# Antibody variants against a HigA family antidote protein

The target was an addiction module antidote protein of the HigA family, from Bacteroidota.

Target sequence: MANVFDKEGNEFRTPIAFHPGEFLLEEVEERGLKKTDFAKSIGMLPGNLSELFKGKRNINARIAVKLEIALGISAEYWLGLQSVYDLTIAREMEQV

Starting antibody Fv, with its heavy and light chains each numbered sequentially: VH: EVTLKESGPALVKPTQTLTLTCTFSGFPLNDPVEKVGWIRQPPGKALEWLANIWAWDSNVYNPSLKNRLTISKDTSKNQVVLTMTNMDPVDTATYYCARGIVFTFDVWGQGTMVTVSS VL: DIQMTQSPSSLSASVGDRVTITCLASEDRKIMVAWYQQKPGKAPKLLIYAASILESGVPSRFSGSGSGTDYTLTISSLQPEDFATYYCQQSRNDRLTFGGGTKVEIK

Structure prediction before any mutation:
């Protein structure tokens, strides 16, 4: 996990540091969707959706397609968010 | 090397439909994170995004223009086509096509100037 | 959709100056920000994506930063080839919006 914290112990949040699950959580909340109902609509156990929102579970192609169907936001967008996050993590791991 | 080139009419009359073709090479447009987009720029003004088409055929349009735009592709010809209906003099602009990776446009065509006038 | 208000609309600077260009997002949402350079008669060129990542081949004097609503492009030491118009671009929910542009002119 490549989360960075500020001097008060809060997680430092930049667009490239956010896991795709955080973007998804924002969208679910903005639409007023119940998380348990949303989990059902994308064929995901509520616990797994919770892990996704917390950045402990990644978006793969299958989940991305289910998000497209449920939200009307292209699967490629979700895969793109995941790719940028993964590259950010990989680059941070290469730094001294 | 990735390249894109726009082609279409230089002059269109008001109310006519504009059809622009983007011919691309150097990428197959088959990776799910690849897209081709259209962006326009009126003379002396800012860039305005029009539409994207993804390799897996998802189409996305600028909401303010969606009723006037259609984007399609023919990968056997390495072409993306934009159609814009009911042209008006305010639509006078340079029209670009561009290859996109994820959230951005990393390779752009040279652009084609379209003038809309009587 | 998220609007990007870019400032200043133009500026005059000398070679060697530090230049900062700002884009403000109309809402505090999670967005992906890119920066483009455009010279007269040419297509835009991608400089920075995901707010802070330099595109391959872009000189290290260019940098991007920001989060939430405030995003900046900085040129640490302006060079003659940097006199151009700069645009920010946001992406959210697979839709894109450009800022109004900042023309950087020679003083």

Binding was never measured, and all structures and outcomes described here are computational predictions.

## 1. Light D94W

The light-chain D94W mutant was predicted to bind much more weakly than its parent, the starting design. Light Asp94 had hydrogen-bonded to target Ser74 and rested against target Tyr77, whereas the tryptophan mutant could not be placed reliably on the target. An indole cannot accept hydrogen bonds as a carboxylate does, which may have contributed. The edit was dropped.

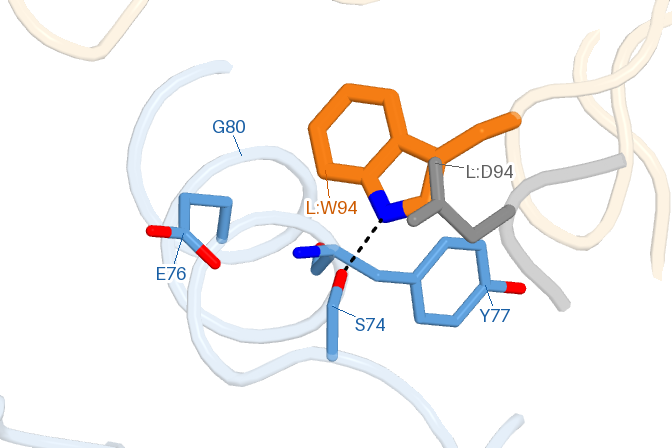
Light D94W beside target Ser74, Glu76, Tyr77 and Gly80, with the old side chain in gray, the new one in orange and target residues in blue. The close-ups each come from a single predicted structure, whose polar contacts are dashed; the text goes by what most predictions agree on, which may be fewer bonds.

## 2. Light R92N

Light R92N left predicted affinity essentially unchanged, and the parent was retained. Light Arg92 had formed salt bridges with target Glu26, Glu27 and Glu30, while asparagine only grazed target Glu26 and Tyr77. However, light Arg29 traded its salt bridge with target Glu30 for new ones with Glu26 and Glu27. One arginine apparently covered for the other on this acidic helix.

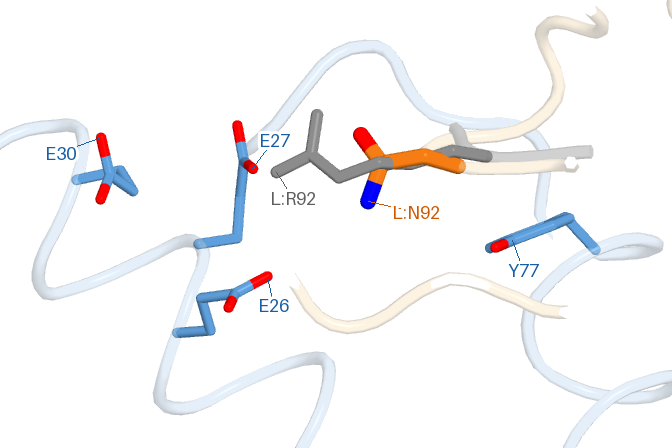
Light R92N with target Glu26, Glu27, Glu30 and Tyr77.

## 3. Light D94F

The light D94F edit was expected to reduce affinity sharply and was discarded. No dependable binding mode emerged to replace the one in which aspartate met target Ser74 and Tyr77. Phenylalanine has no polar group to offer the serine, and any chance to stack on the tyrosine seemingly did not compensate.

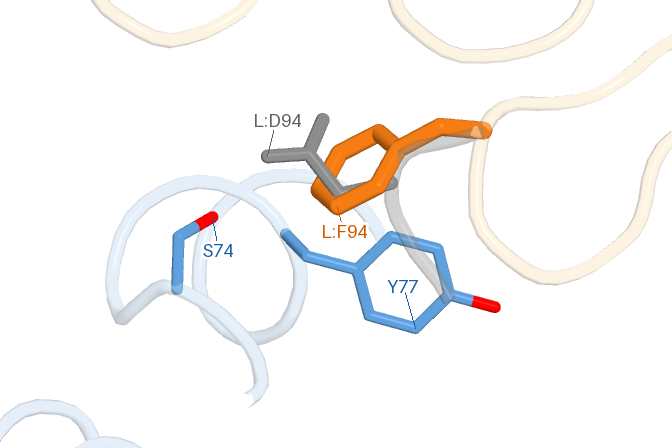
Light D94F near target Ser74 and Tyr77.

## 4. Heavy W54F

With heavy W54F, the antibody was predicted to bind more tightly, and this mutant became the parent. Both rings at this CDR-H2 position lay against target Glu76, so the contact changes were elsewhere. Light Asp94 added packing and a backbone hydrogen bond with target Ser74, and light Glu27 no longer sat near the like charge of target Glu30, although light Lys30 lost packing against target Phe18 and Glu22. The smaller ring may have let the antibody settle more favorably.

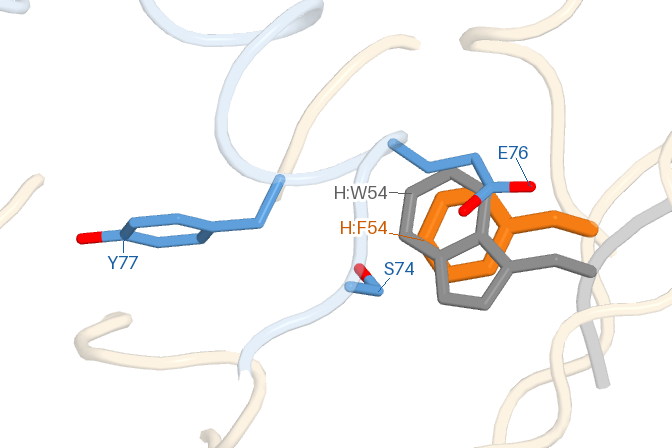
Heavy W54F with target Ser74, Glu76 and Tyr77.

## 5. Light D94T

Made on the new parent, light D94T was expected to reduce affinity greatly and was not kept. Aspartate had hydrogen-bonded to both the side chain and backbone of target Ser74; with threonine, the structure of the complex became uncertain. Threonine is small and polar, so bulk alone could not account for the losses here. The missing carboxylate, perhaps compounded by threonine's branching, was a likelier cause.

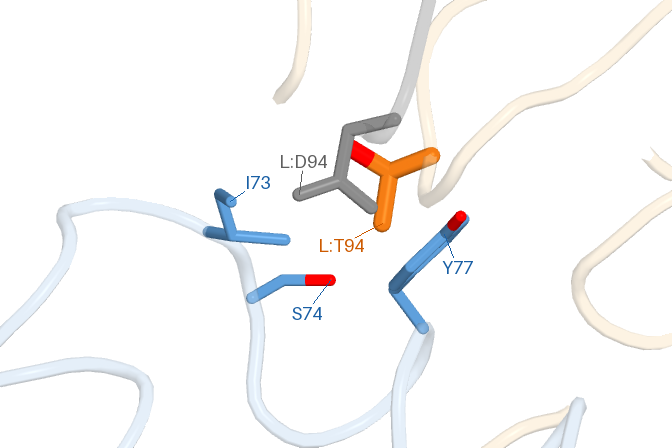
Light D94T overlaid on the parent's pose, with target Ile73, Ser74 and Tyr77.

## 6. Heavy F54D

Weaker binding was predicted for heavy F54D, so phenylalanine stayed. The edit replaced a ring resting on target Glu76 with a negative charge close to that glutamate, presumably causing repulsion. Heavy Trp56 took up packing against Glu76, but heavy Ser58 lost its hydrogen bond to it. Heavy Val102 also lost contact with target Gly80, and light Asn93 gave up its hydrogen bond to target Glu27.

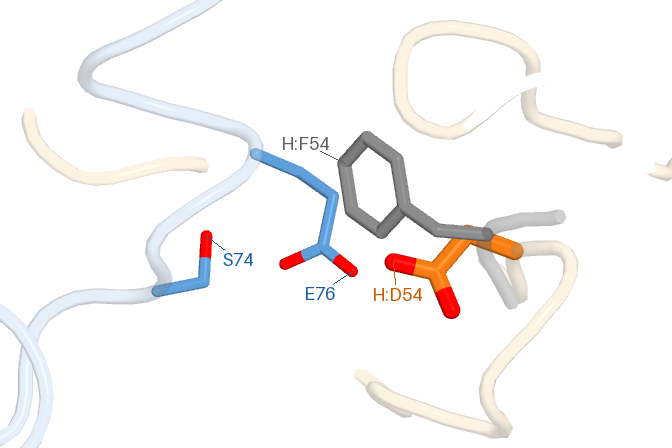
Heavy F54D beside target Ser74 and Glu76.

## 7. Light R29I

The light R29I mutant was predicted to bind far more weakly and was set aside. In CDR-L1, Arg29 had leaned on target Glu26 and paired with target Glu30. Isoleucine made no lasting contact, and the antibody shifted. Light Lys30 exchanged its backbone hydrogen bond to target Glu26 for a salt bridge and regained target Phe18, while light Asp94 lost packing against target Ser74. The long, positive arginine had probably helped hold the antibody in position.

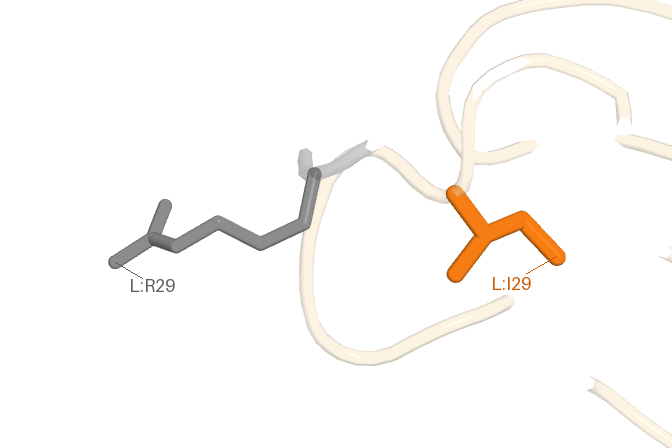
Light R29I with the parent overlaid on the mutant's pose and no target residue near enough to draw.

## 8. Light R29T

Light R29T was expected to reduce affinity severely, leaving the parent in place. Its position on the target was too uncertain to assign contacts. Threonine, like isoleucine, cannot form the salt bridge with target Glu30, which suggested that this site needed charge and reach rather than mere polarity.

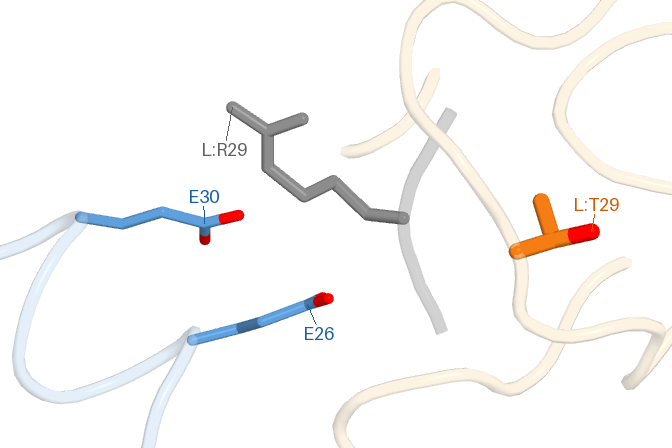
Light R29T with target Glu26 and Glu30.

## 9. Light D94S

The mutant carrying light D94S was predicted to bind more weakly and was not taken forward. Serine preserved a hydrogen bond to target Ser74 but lost the bond to its backbone and the packing against Ser74 and Tyr77. Neighboring light Asn93 also lost its hydrogen bond to target Glu27. Retaining part of aspartate's role may explain why serine cost less than tryptophan, phenylalanine or threonine.

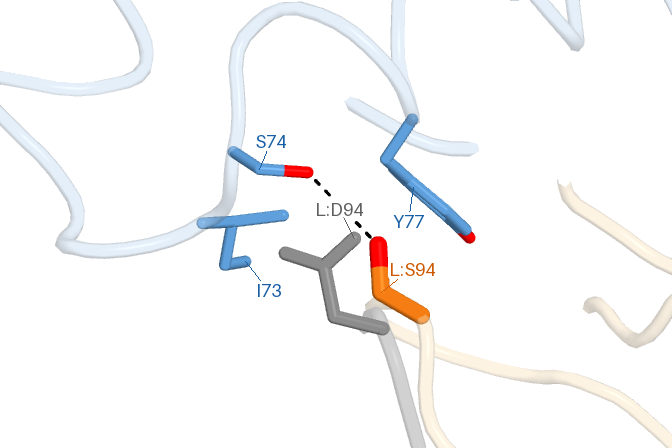
Light D94S near target Ile73, Ser74 and Tyr77.

## 10. Light M32Y

A large reduction in affinity was expected from light M32Y, and methionine was kept. It had nestled against the hydrophobic target residues Phe23, Leu81 and Val84. Tyrosine instead touched target Phe18 and Phe23 and hydrogen-bonded to Glu22, with the antibody in a different orientation. The rigid ring probably could not fit where flexible methionine had.

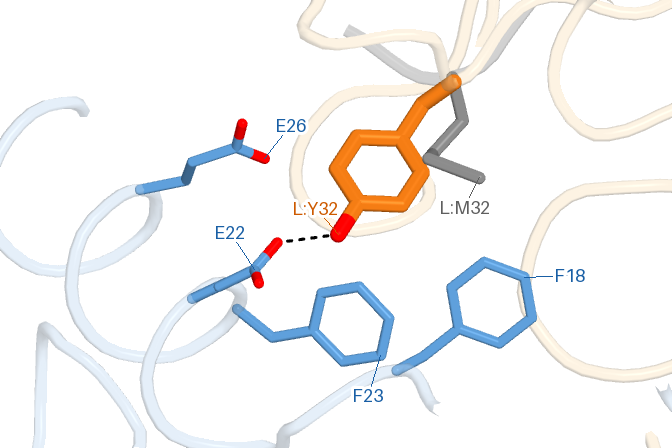
Light M32Y with the parent overlaid on the mutant's pose, showing target Phe18, Glu22, Phe23 and Glu26.

## 11. Light N93L

Light N93L was expected to reduce affinity, so the parent stood. Asparagine had contacted target Ile73, hydrogen-bonded to target Glu27 and made a backbone hydrogen bond with target Tyr77. Leucine touched the same residues without those bonds. Because the side chains are similar in size, the loss was most plausibly one of polar interactions.

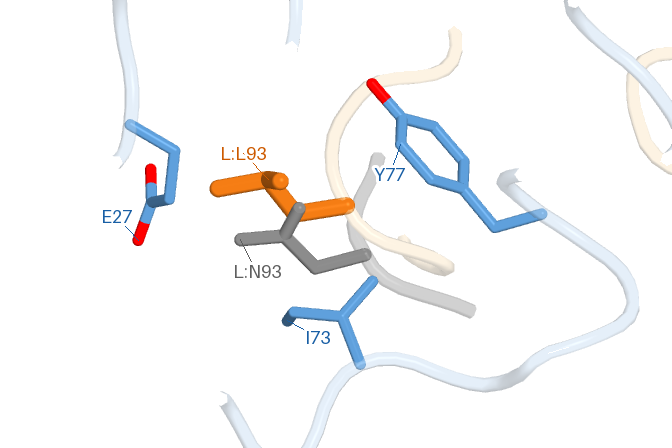
Light N93L among target Glu27, Ile73 and Tyr77.

## 12. Light K30V

With light K30V, the antibody was predicted to bind much more weakly, and the edit was rejected. Lysine had formed a salt bridge with target Glu22, lain along target Phe23 and Glu26, and made a backbone hydrogen bond to Glu26. The valine mutant gave no trustworthy complex. A short, neutral side chain presumably supplied neither lysine's charge nor its extended packing surface.

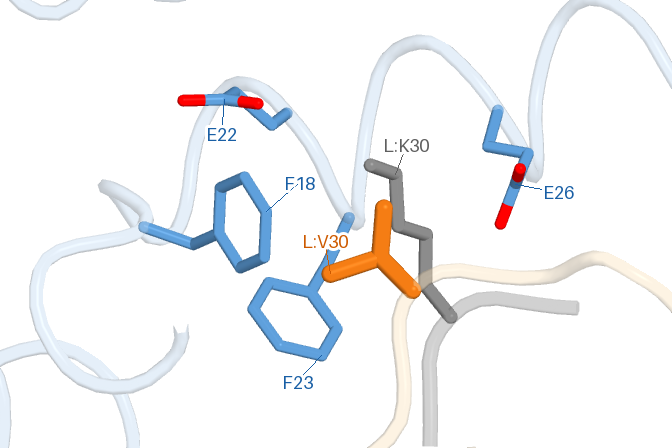
Light K30V with target Phe18, Glu22, Phe23 and Glu26.

## 13. Heavy V102L

The heavy V102L mutant was predicted to bind about as tightly as the parent and did not replace it. In CDR-H3, valine had touched target Gly80 and Val84, while leucine reached target Ser83, Val84 and Leu87. Light Lys30 also regained packing against target Phe18 and Glu22. One set of contacts seemed about as useful as the other.

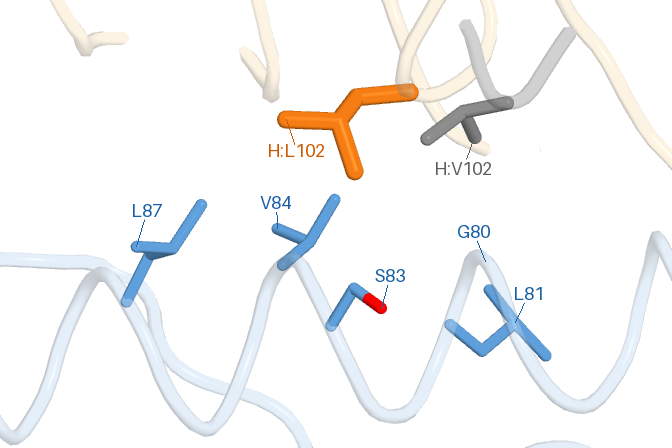
Heavy V102L beside target Gly80, Leu81, Ser83, Val84 and Leu87.

## 14. Heavy F103W

Heavy F103W was expected to reduce affinity and was dropped. Phenylalanine had covered target Gly80, Leu81 and Val84, where glycine's lack of a side chain leaves room on the helix. Tryptophan kept Gly80 and reached target Tyr77 but lost Leu81 and Val84, suggesting that the larger ring fitted this hydrophobic patch less well.

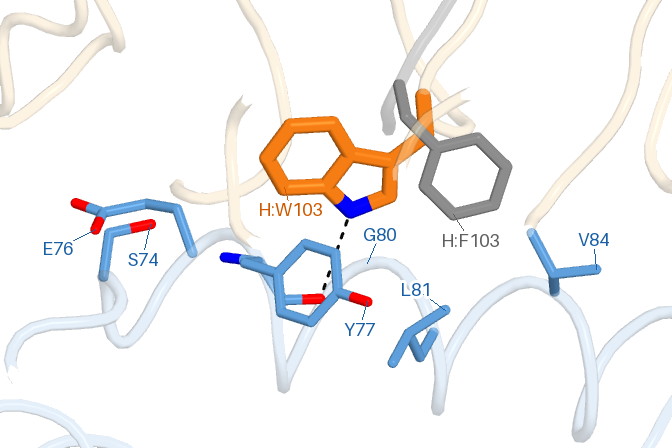
Heavy F103W with target residues including Tyr77, Gly80, Leu81 and Val84.

## 15. Heavy T104W

The heavy T104W edit was expected to enhance affinity and joined W54F in the parent. Threonine had made no consistent contact, whereas tryptophan reached target Val84. The added hydrophobic packing apparently outweighed the accompanying costs: light Met32 lost contact with target Phe23, and light Glu27 again approached target Glu30.

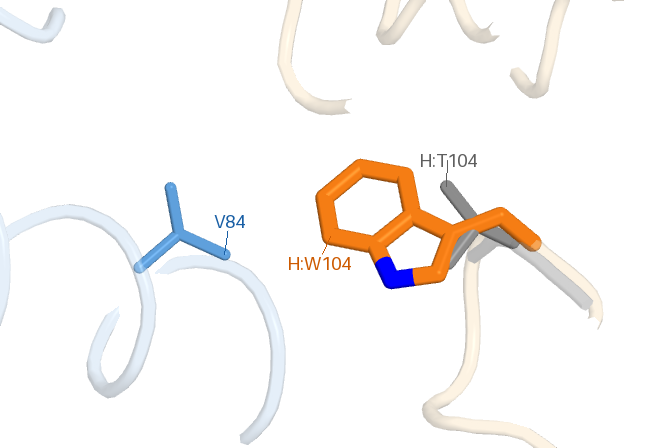
Heavy T104W and target Val84.

## 16. Heavy W56S

Tighter binding was predicted for heavy W56S, and the edit was kept. Tryptophan had only brushed target Glu76, while serine hydrogen-bonded to it. A small hydroxyl donor probably suited the carboxylate better than a large ring that had found little to rest on.

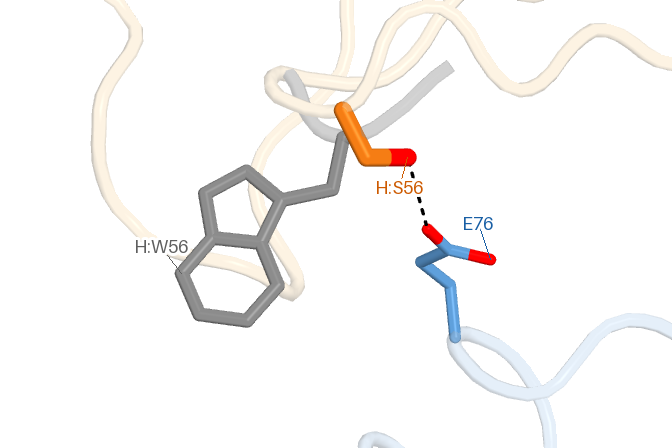
Heavy W56S and target Glu76.

## The final design and what the predictions favored

The best design carried heavy W54F/W56S/T104W with an unchanged light chain, and it was predicted to bind far more tightly than the starting antibody.

Final sequence: VH: EVTLKESGPALVKPTQTLTLTCTFSGFPLNDPVEKVGWIRQPPGKALEWLANIFASDSNVYNPSLKNRLTISKDTSKNQVVLTMTNMDPVDTATYYCARGIVFWFDVWGQGTMVTVSS VL: DIQMTQSPSSLSASVGDRVTITCLASEDRKIMVAWYQQKPGKAPKLLIYAASILESGVPSRFSGSGSGTDYTLTISSLQPEDFATYYCQQSRNDRLTFGGGTKVEIK

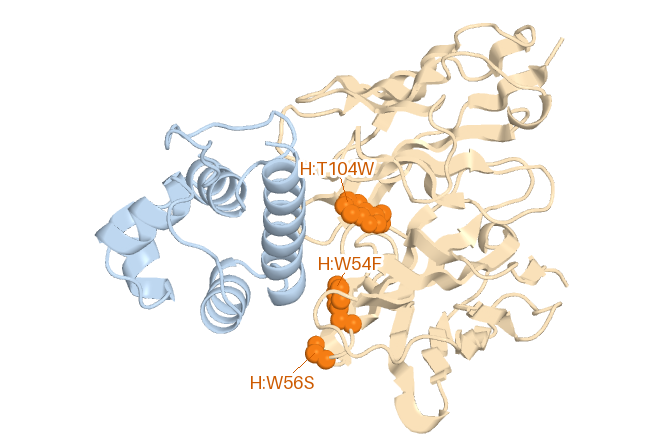
The final complex, with the target in pale blue, the antibody in pale orange and side chains that differ from the start as orange spheres.

Along the target's acidic helix, the predictions favored long, positive side chains. In the confidently modelled final complex, light Arg29 paired with target Glu30, light Arg92 paired with target Glu26 and Glu27, and light Lys30 lay across target Phe18, Glu22, Phe23 and Glu26. Shorter, neutral residues were very costly at light 29 and 30, although light 92 tolerated asparagine.

From target Ile73 to Tyr77, the preference was for compact hydrogen-bonding residues: light Asn93, heavy Ser56 and especially light Asp94, which no tested replacement matched. At heavy 54, against target Glu76, phenylalanine was favored over tryptophan and over a negative charge.

The target helix from Leu79 to Val84 suited hydrophobic side chains, supplied by heavy Val33, Phe103 and Trp104 and light Met32, while nearby heavy 102 accepted valine or leucine. Extra bulk helped at heavy 104, where a steady contact had been missing, but the predictions disfavored the larger aromatic residues tried at light 32 and heavy 103, which were already in contact with this surface.